# Minibinder substitutions against the bacteriophage phiJL001 Gp84 C-terminal domain-containing protein

Target sequence: MSRVEIYTVTYDFNRWYYTSADDPHVENVVTWRPVPIRRSGVELQSNPEAGEFEIKVPLDLEFLELFRVSPPSGMVTLLCQSFDSATPGQKSVVFKGSIINVTWGLESATILCESSSQAIRRMGLRRNYQYGCPHMLYGGECRVNRNDFLTTGSASNVTGTSVDLIAAAGKPDDWFAGGYIEYTHSELQTVERISVGSSVGASGTLNLFSYPVGLIGGAEVRAYAGCNRTIQECTDKFNNTENYGGMPFIPSKNPFGSDPLY

Starting binder: GGMTREEFLKFMYEYLKEKMGDVVTFEEFKEMFEVAGNNLERLKELLSKFTEDQLKMLIGILEMMIMMADDDDIVNEADNIIDQIN

Folding the sequences together gives this model.
């Protein structure tokens, strides 16, 4: 077999290793396990529409557990590399970026990824590029106390993946984007957590990444503000610049011997 | 983008130094990438200069390098270094 593709998924300090080849790939201390993976054709052109990467994987892959109940609060990255089986040390990057969504099908899960270059461009529209913070929001590295950014209220107008929380009205648009809600499942009495994709400041509408199973009108909802992973928001919204884990501004020119890095 | 390999490595070394101080020299930092995947004993020796907490921070820096680098060799080398730490 002349061409091999390997996939490395990373979350926090955990890594999962897979190959679409028929045989395992063993290199140094790591084995990429054969699994039936199909990927989209990612073009190496500058076309923005070609920057998205999608793979279909078996439903039983280990990293999928990160997404079954709620999206992970930290960054989950995907690296896809290819090489000729005769020269495995000469690898080419097919794709690198973060996993932004998992869709569960009957026979396979579909993994949607955003390329790292697309994410960097999005943040650098008027300035040098920056690399977003990889820390879990409210986690041990971030150190923000989530209770300082909590809004508690009653759910209303629970429709699809949308819920109104009147207590959240009056915040800026997307105050809760990248954050999450917690509520108690009406039947199971378990605490459920669902990430917020966007929020409407005027109405307190929270648009969630998944259907809020067991959430009924009148139930108490705890909404925690979100972070867009930029130094600006970390500074202005959270007053937490000292714990920011990203690269605030990547110079477009040689940085040797110039300003200190953050 | 537009940085050469050495410019990128120096940029990331200054970031590492800002986060954890003078654990390694720039030449030692560059060497980690040169020996990744082909001299595991030397790589382990260089990594032994880091405390456990510093290794956690180094993993984070290497992940950023993977996502930011234009050079596929740097991506492969950084990936190999992370695997050796874990």
């Amino acid at each position: 077999m002349s061409r091999v593709e390997i996939y490395t998924v990373t979350y926090d300090f955990n890594r999962w290793y897979y190959t679409s080849a028929d045989d395992p790939h063993v290199e140094n201390v790591v084995t990429w396990r054969p699994v039936p993976i199909r990927r989209s054709g990612v073009e190496l052109q500058s076309n923005p529409e070609a920057g998205e990467f999608e793979i279909k994987v078996p439903l039983d892959l280990e990293f999928l557990e990160l997404f079954r109940v709620s999206p992970p609060s930290g960054m989950v990255t995907l690296l896809c590399q290819s090489f000729d089986s005769a020269t495995p040390g000469q690898k080419s990057v097919v794709f690198k970026g973060s996993i932004i969504n998992v869709t569960w099908g009957l026979e396979s899960a579909t993994i949607l990824c955003e390329s790292s270059s697309q994410a960097i461009r999005r943040m650098g529209l008027r300035r040098n590029y920056q690399y977003g913070c990889p820390h879990m929001l409210y986690g041990g590295e971030c150190r923000v106390n989530r209770n300082d950014f909590l809004t508690t209220g009653s759910a209303s107008n629970v429709t699809g993946t949308s819920v109104d929380l009147i207590a959240a009205a009056g915040k800026p648009d997307d105050w809760f984007a990248g954050g999450y809600i917690e509520y108690t499942h009406s039947e199971l009495q378990t605490v459920e957590r669902i990430s917020v994709g966007s929020s409407v400041g005027a109405s307190g509408t929270l648009n969630l990444f998944s259907y809020p199973v067991g959430l009924i009108g009148g139930a108490e909802v705890r909404a925690y503000a979100g972070c867009n992973r930029t130094i600006q928001e970390c500074t202005d919204k959270f007053n937490n610049t000292e714990n920011y884990g990203g690269m605030p501004f990547i110079p477009s020119k040689n940085p040797f011997g110039s300003d200190p890095l953050y | 983008g537009g940085m050469t390999r050495e410019e990128f490595l120096k940029f990331m070394y200054e970031y590492l130094k800002e986060k954890m101080g003078d654990v390694v020299t720039f030449e030692e930092f560059k060497e980690m990438f040169e020996v990744a995947g082909n001299n595991l004993e030397r790589l382990k020796e260089l990594l032994s200069k880091f405390t456990e907490d510093q290794l956690k921070m180094l993993i984070g820096i290497l992940e950023m390098m993977i996502m930011m680098a234009d050079d596929d060799d740097i991506v492969n080398e950084a990936d190999n270094i992370i695997d050796q730490i874990n």

All structures here were computed, and every binding outcome was judged from those predicted interfaces rather than measured.

## Asp79Glu

Asp79Glu was predicted to impair binding severely. In the starting design, Asp79 on binder helix 5 formed a salt bridge with target Arg15 and lay against target Leu79. The mutant could not be placed on the target with confidence. Glutamate keeps the charge but adds one methylene, so the site probably depended on the reach of the carboxylate as well as its charge.

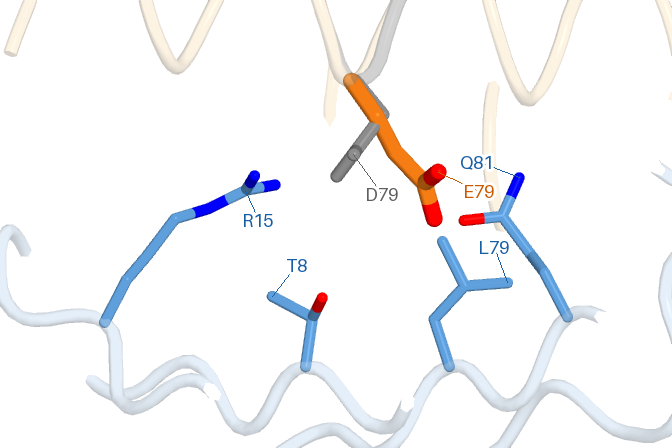
Asp79Glu on the earlier pose near target Arg15 and Leu79, with the old side chain gray, the new one orange and target residues blue. The close-ups each come from a single predicted structure, whose polar contacts are dashed; the description keeps to bonds found in a majority of the models.

## Glu18Met and Met64Phe

In silico, Glu18Met with Met64Phe lowered affinity for the target. Glu18, on binder helix 1, had made no consistent contact, while Met64, on helix 4, had nestled against target Tyr131 and Met247. The mutant gave no reliable binding mode. A rigid ring may have fitted poorly where flexible methionine had adapted, but the two substitutions could not be separated.

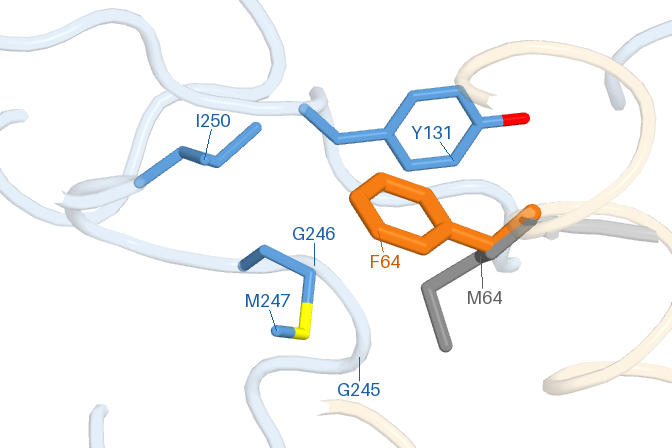
Met64Phe on the earlier pose, beside target Tyr131, Met247 and Ile250.

## Met64Phe and Ile82Asp

With Met64Phe and Ile82Asp, expected affinity fell sharply, and the position of the binder became uncertain. Besides changing the Met64 contact, this mutant replaced Ile82 on helix 5, which had rested against target Arg15. Aspartate might in principle pair with arginine, but it removed a nonpolar surface and added an acid close to binder Asp79 and Asp83. Either substitution could have contributed.

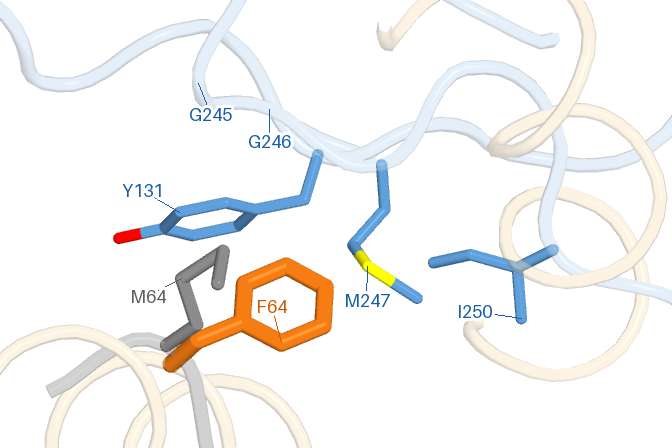
Met64Phe on the earlier pose, with target Tyr131, Gly245, Gly246 and Met247.

## Glu18Trp and Asp72Gln

The predicted change in binding for Glu18Trp with Asp72Gln was a large decrease. Asp72, on binder helix 5, had lain against target Ser92 and Val93 and hydrogen-bonded to the Val93 backbone. No dependable complex emerged for the mutant. A longer, neutral glutamine may have disturbed that close fit, although the bulky tryptophan at position 18, previously without a steady contact, could also have been responsible.

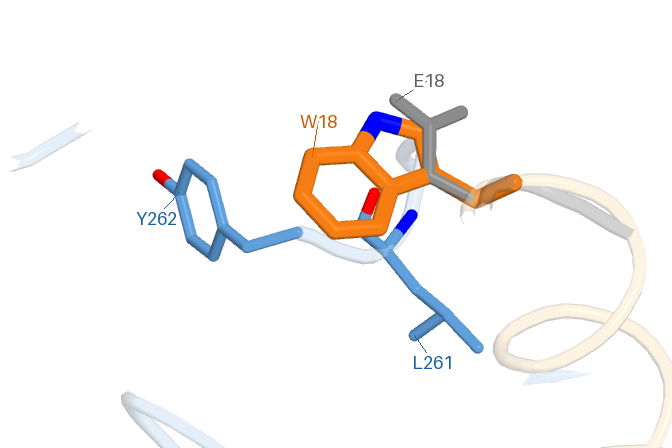
Glu18Trp on the earlier pose, near target Leu261 and Tyr262.

## Met64Leu and Ala69Gln

Met64Leu with Ala69Gln was evaluated computationally, and the call was strongly unfavorable. Ala69, in the binder loop between helices 4 and 5, had made a backbone hydrogen bond to target Lys96. The mutant had no trustworthy pose. Branched leucine may have matched target Tyr131 and Met247 less well than methionine, or glutamine may have shifted the loop.

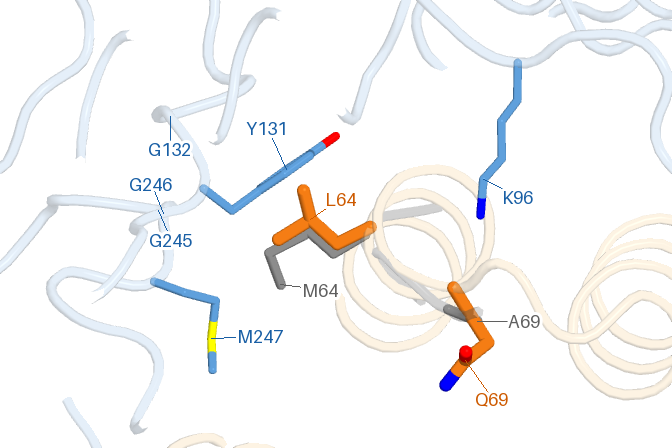
Met64Leu and Ala69Gln on the earlier pose, near target Lys96, Tyr131 and Met247.

## Lys19Tyr and Gly60Tyr

Predicted affinity after Lys19Tyr and Gly60Tyr stood above that of the starting design. Gly60, on binder helix 4, had made no lasting contact, whereas Tyr60 hydrogen-bonded to target Asp12 and leaned on target Phe13 and Met247. On helix 1, Lys19 had grazed target Tyr244, and Tyr19 only brushed target Pro248 and Phe249.

The binder also shifted. Its Met64 reached target Ile250, its Phe11 left target Met247 and Ile250, and its Tyr15 lost a hydrogen bond to the backbone of target Gly245. An aromatic ring filling vacant space at position 60 was a plausible explanation, but neither tyrosine was tested alone. Both were carried forward in the running best.

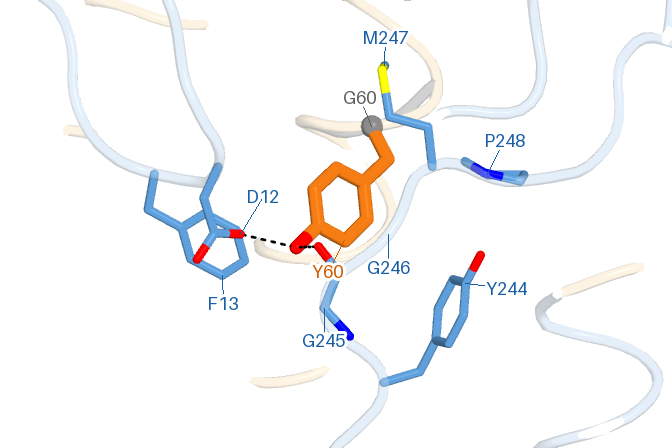
Gly60Tyr near target Asp12, Phe13 and Met247, with the old binder laid onto the new pose.

## Ile59Val and Asp70Asn

Ile59Val with Asp70Asn probably weakened binding, according to the prediction. Ile59, on binder helix 4, had packed against target Phe13, which the shorter valine hardly reached. Loop position 70 made no steady contact as either residue. Binder Tyr19 gained contact with target Phe249, while binder Met64 lost target Ile250. Thinner packing at Phe13 was a likely contributor, though an effect of the lost charge could not be excluded.

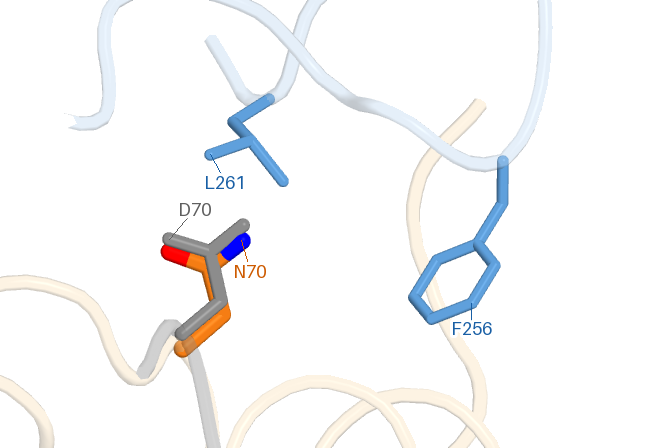
Asp70Asn, with target Phe256 and Leu261.

## Met68Ile and Ile82Val

In silico, Met68Ile with Ile82Val raised affinity. At the end of binder helix 4, Met68 had touched target Pro251, whereas Ile68 sat among target Ile120, Tyr129 and Phe256. Binder Met64 exchanged target Ile250 for Tyr129, and Val82 kept the contact with target Arg15. The new contacts suggested that a compact, branched side chain suited this hydrophobic cluster, although the gain belonged to the pair. Both substitutions entered the running best.

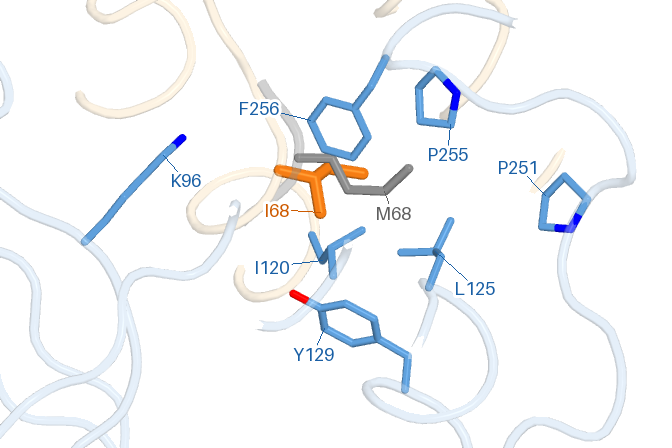
Met68Ile among target Ile120, Tyr129, Pro251 and Phe256.

## Asp79Arg

With Asp79Arg, expected affinity dropped steeply, and no convincing pose remained. The substitution put a long, positive side chain where binder Asp79 had paired with target Arg15. Repulsion and crowding were both likely. Together with Asp79Glu, it suggested that this position needed a side chain both short and acidic.

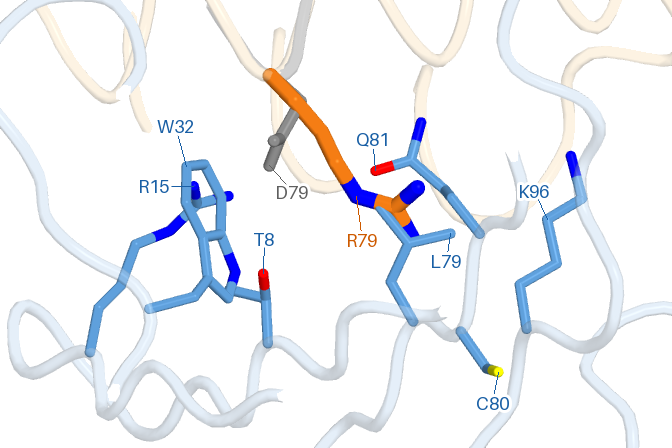
Asp79Arg on the earlier pose, near target Arg15, Trp32 and Leu79.

## Glu18Asp and Ala69Ile

For Glu18Asp with Ala69Ile, the computed change in binding was a large loss. In the running best, binder Glu18 lay against target Phe249, and Ala69 still bonded through its backbone to target Lys96. The mutant's placement was unreliable. Aspartate is shorter than glutamate and less suited to helices, while branched isoleucine could have strained the loop, so the cause remained open.

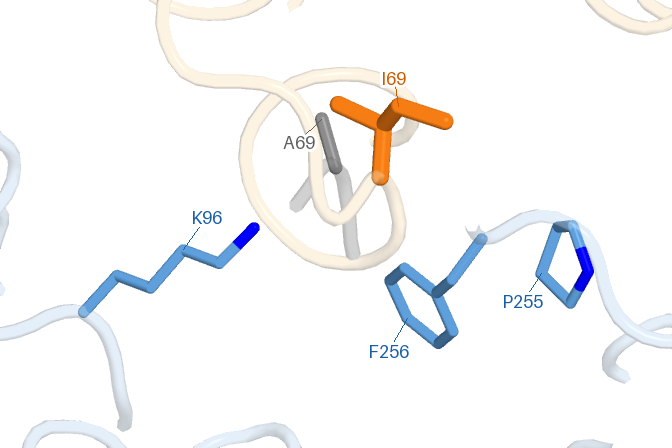
Ala69Ile, with target Lys96, Pro255 and Phe256.

## Met3Leu and Asp72Phe

Met3Leu with Asp72Phe was modelled, and the verdict was strongly unfavorable. Met3, near the binder's N-terminus, had rested on target Pro255. The mutant did not settle into a credible complex. Phenylalanine cannot make the side-chain hydrogen bond that Asp72 offered to the backbone of target Val93. Both mutants that enlarged position 72 and removed its charge fared badly, but each carried a second substitution.

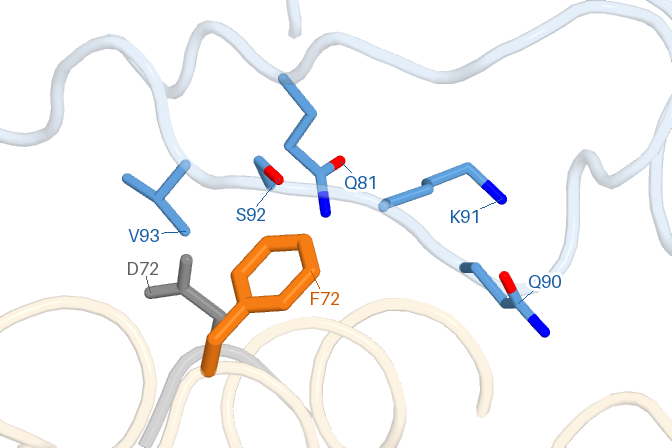
Asp72Phe on the earlier pose, near target Lys91, Ser92 and Val93.

## Asp53Glu

Predicted affinity after Asp53Glu stood about level with that of the running best. Asp53, on binder helix 4, touched target Glu141, placing two negative charges close together. Glu53 kept both the contact and the like-charge pairing, which probably explained why little changed. The substitution was not kept.

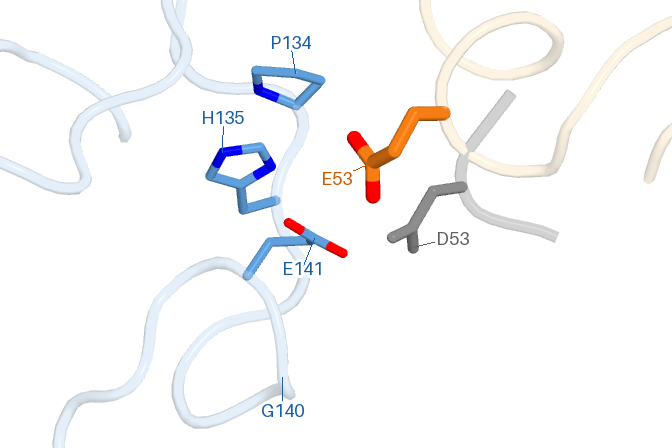
Asp53Glu, with target Pro134, His135 and Glu141.

## Glu63Gln

Glu63Gln was predicted to improve binding. Glu63, on binder helix 4, had contacted target Thr10 and formed a salt bridge with target Arg15. Gln63 stayed against Thr10, gave up the bridge and hydrogen-bonded to the backbone of target Asp12.

An amide can donate a hydrogen bond where a carboxylate cannot, and it brings no negative charge toward Asp12. The bridge may also have been dispensable because binder Asp79 and Asp83 already engaged Arg15. This mutant became the running best.

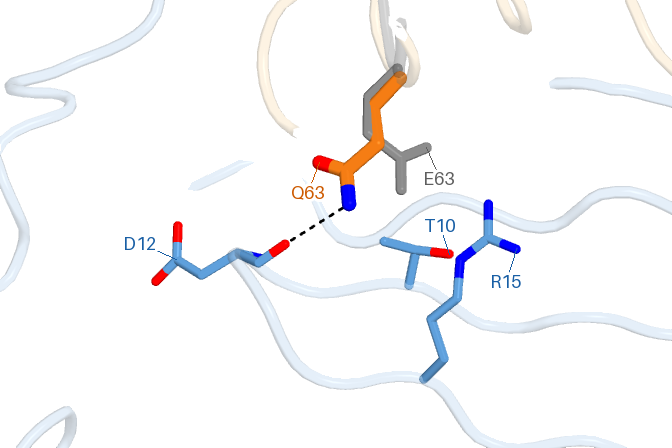
Glu63Gln, with target Thr10, Asp12 and Arg15.

## Met12Phe and Leu40Lys

In silico, Met12Phe with Leu40Lys greatly lowered affinity. Met12, on binder helix 1, had no steady target contact in the running best, and Phe12 only skimmed target Phe256. Position 40, on helix 3, grazed target Asn28 as either residue, and binder Met3 gained contact with target Phe256. These small differences did not explain the loss. The substitutions may instead have disturbed the binder's own packing.

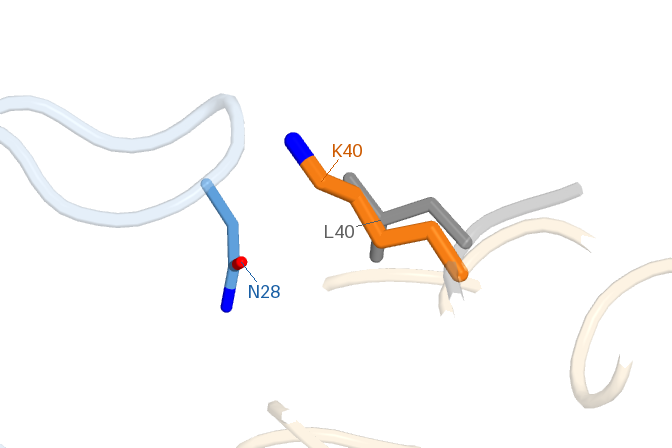
Leu40Lys beside target Asn28.

## Asp53Glu and Met67Phe

With Asp53Glu and Met67Phe, expected affinity stayed about the same. Met67, on binder helix 4, had lain among target Thr77, Lys96, Gly97, Ser116 and Tyr129, with a backbone hydrogen bond to Ser116. Phe67 kept most of this, reached target Met75, Ala119 and Ile120, and added a backbone bond to Lys96. Glu53 no longer held contact with target Glu141.

Elsewhere, binder Ile68, Val75 and Asn76 gained contacts with target Ile120, Lys96 and Gln81, respectively, while binder Ile66 lost target Leu79. The site seemed to tolerate a ring, but the wider contact brought no net predicted benefit, and neither substitution was kept.

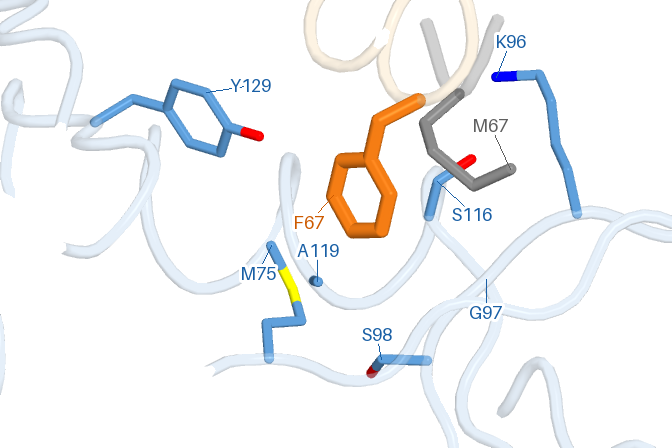
Met67Phe among target Met75, Lys96, Ser116, Ala119 and Tyr129.

## Met64Lys

The predicted effect of Met64Lys on binding was a decrease. Binder Met64 had lain against target Tyr129 and Tyr131. Lys64 kept only Tyr131, and binder Met67 also lost Tyr129. Lysine is similarly flexible, but its charged tip probably suited this aromatic surface less well than methionine's nonpolar end.

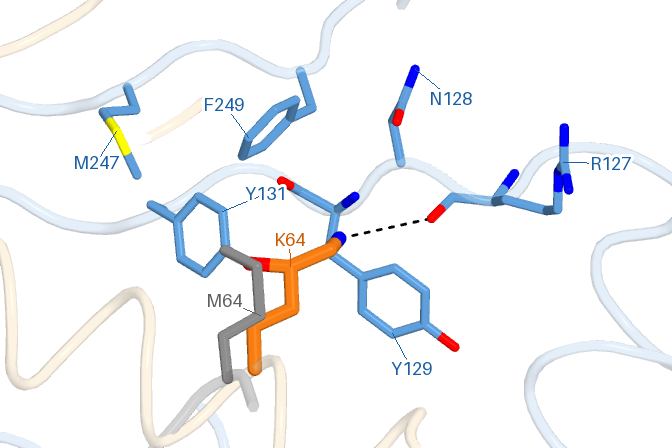
Met64Lys, with target Arg127, Tyr129, Tyr131 and Met247.

## Ile68Ser and Val82Ala

Ile68Ser with Val82Ala was assessed in the model, and the call was strongly unfavorable. Binder Ile68 had contacted target Tyr129 and Phe256, and binder Val82 had rested on target Arg15. The mutant could not be positioned with any certainty. Both substitutions removed nonpolar bulk, which probably left these surfaces poorly covered, though their shares were unknown.

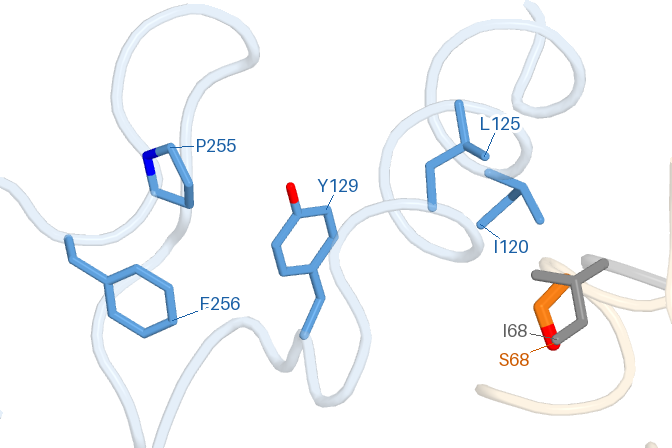
Ile68Ser, with target Ile120, Tyr129 and Phe256.

## The final design

The best design overall carried Lys19Tyr, Gly60Tyr, Glu63Gln, Met68Ile and Ile82Val. Its interface was modelled with confidence, and its predicted binding was far better than that of the starting design.

Final binder: GGMTREEFLKFMYEYLKEYMGDVVTFEEFKEMFEVAGNNLERLKELLSKFTEDQLKMLIYILQMMIMIADDDDIVNEADNIVDQIN

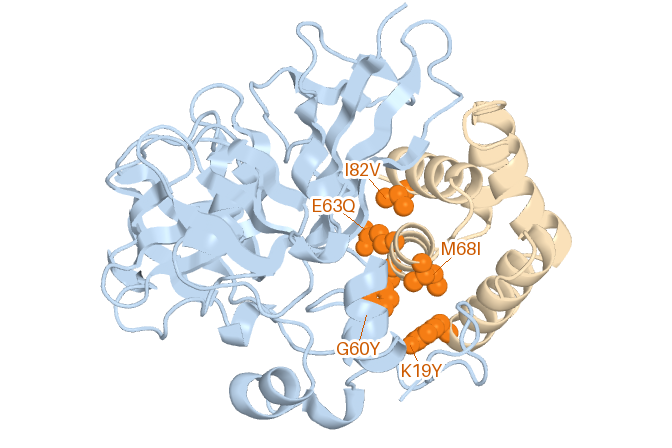
The final complex, with the target pale blue, the binder pale orange and side chains that differ from the start shown as orange spheres.

## What the predictions favored for this target

Binder helices 4 and 5 carried most of the interface. On helix 4, the predictions favored nonpolar and aromatic packing: Ile59 against target Phe13, Tyr60 against target Tyr131, and Met64, methionine or phenylalanine at 67, and Ile68 around target Tyr129. At position 63, a neutral amide that bonded to the target backbone outperformed an acid. Helix 1 added aromatic contacts through Phe11, Tyr15 and Tyr19 along the target loop from Met247 to Pro255.

On helix 5, the favored arrangement had Asp79 and Asp83 paired with target Arg15, a branched nonpolar residue at 82, and Asp72 bonded to the backbone of target Val93. Ala69 in the preceding loop held a backbone bond to target Lys96.

The clearest things to avoid were a longer or positive side chain at binder position 79 and lysine at 64. On the weaker evidence of paired substitutions, the predictions also disfavored enlarging 69 or 72, shortening 59, placing phenylalanine or leucine at 64, stripping nonpolar bulk from 68 and 82, and combining Met12Phe with Leu40Lys.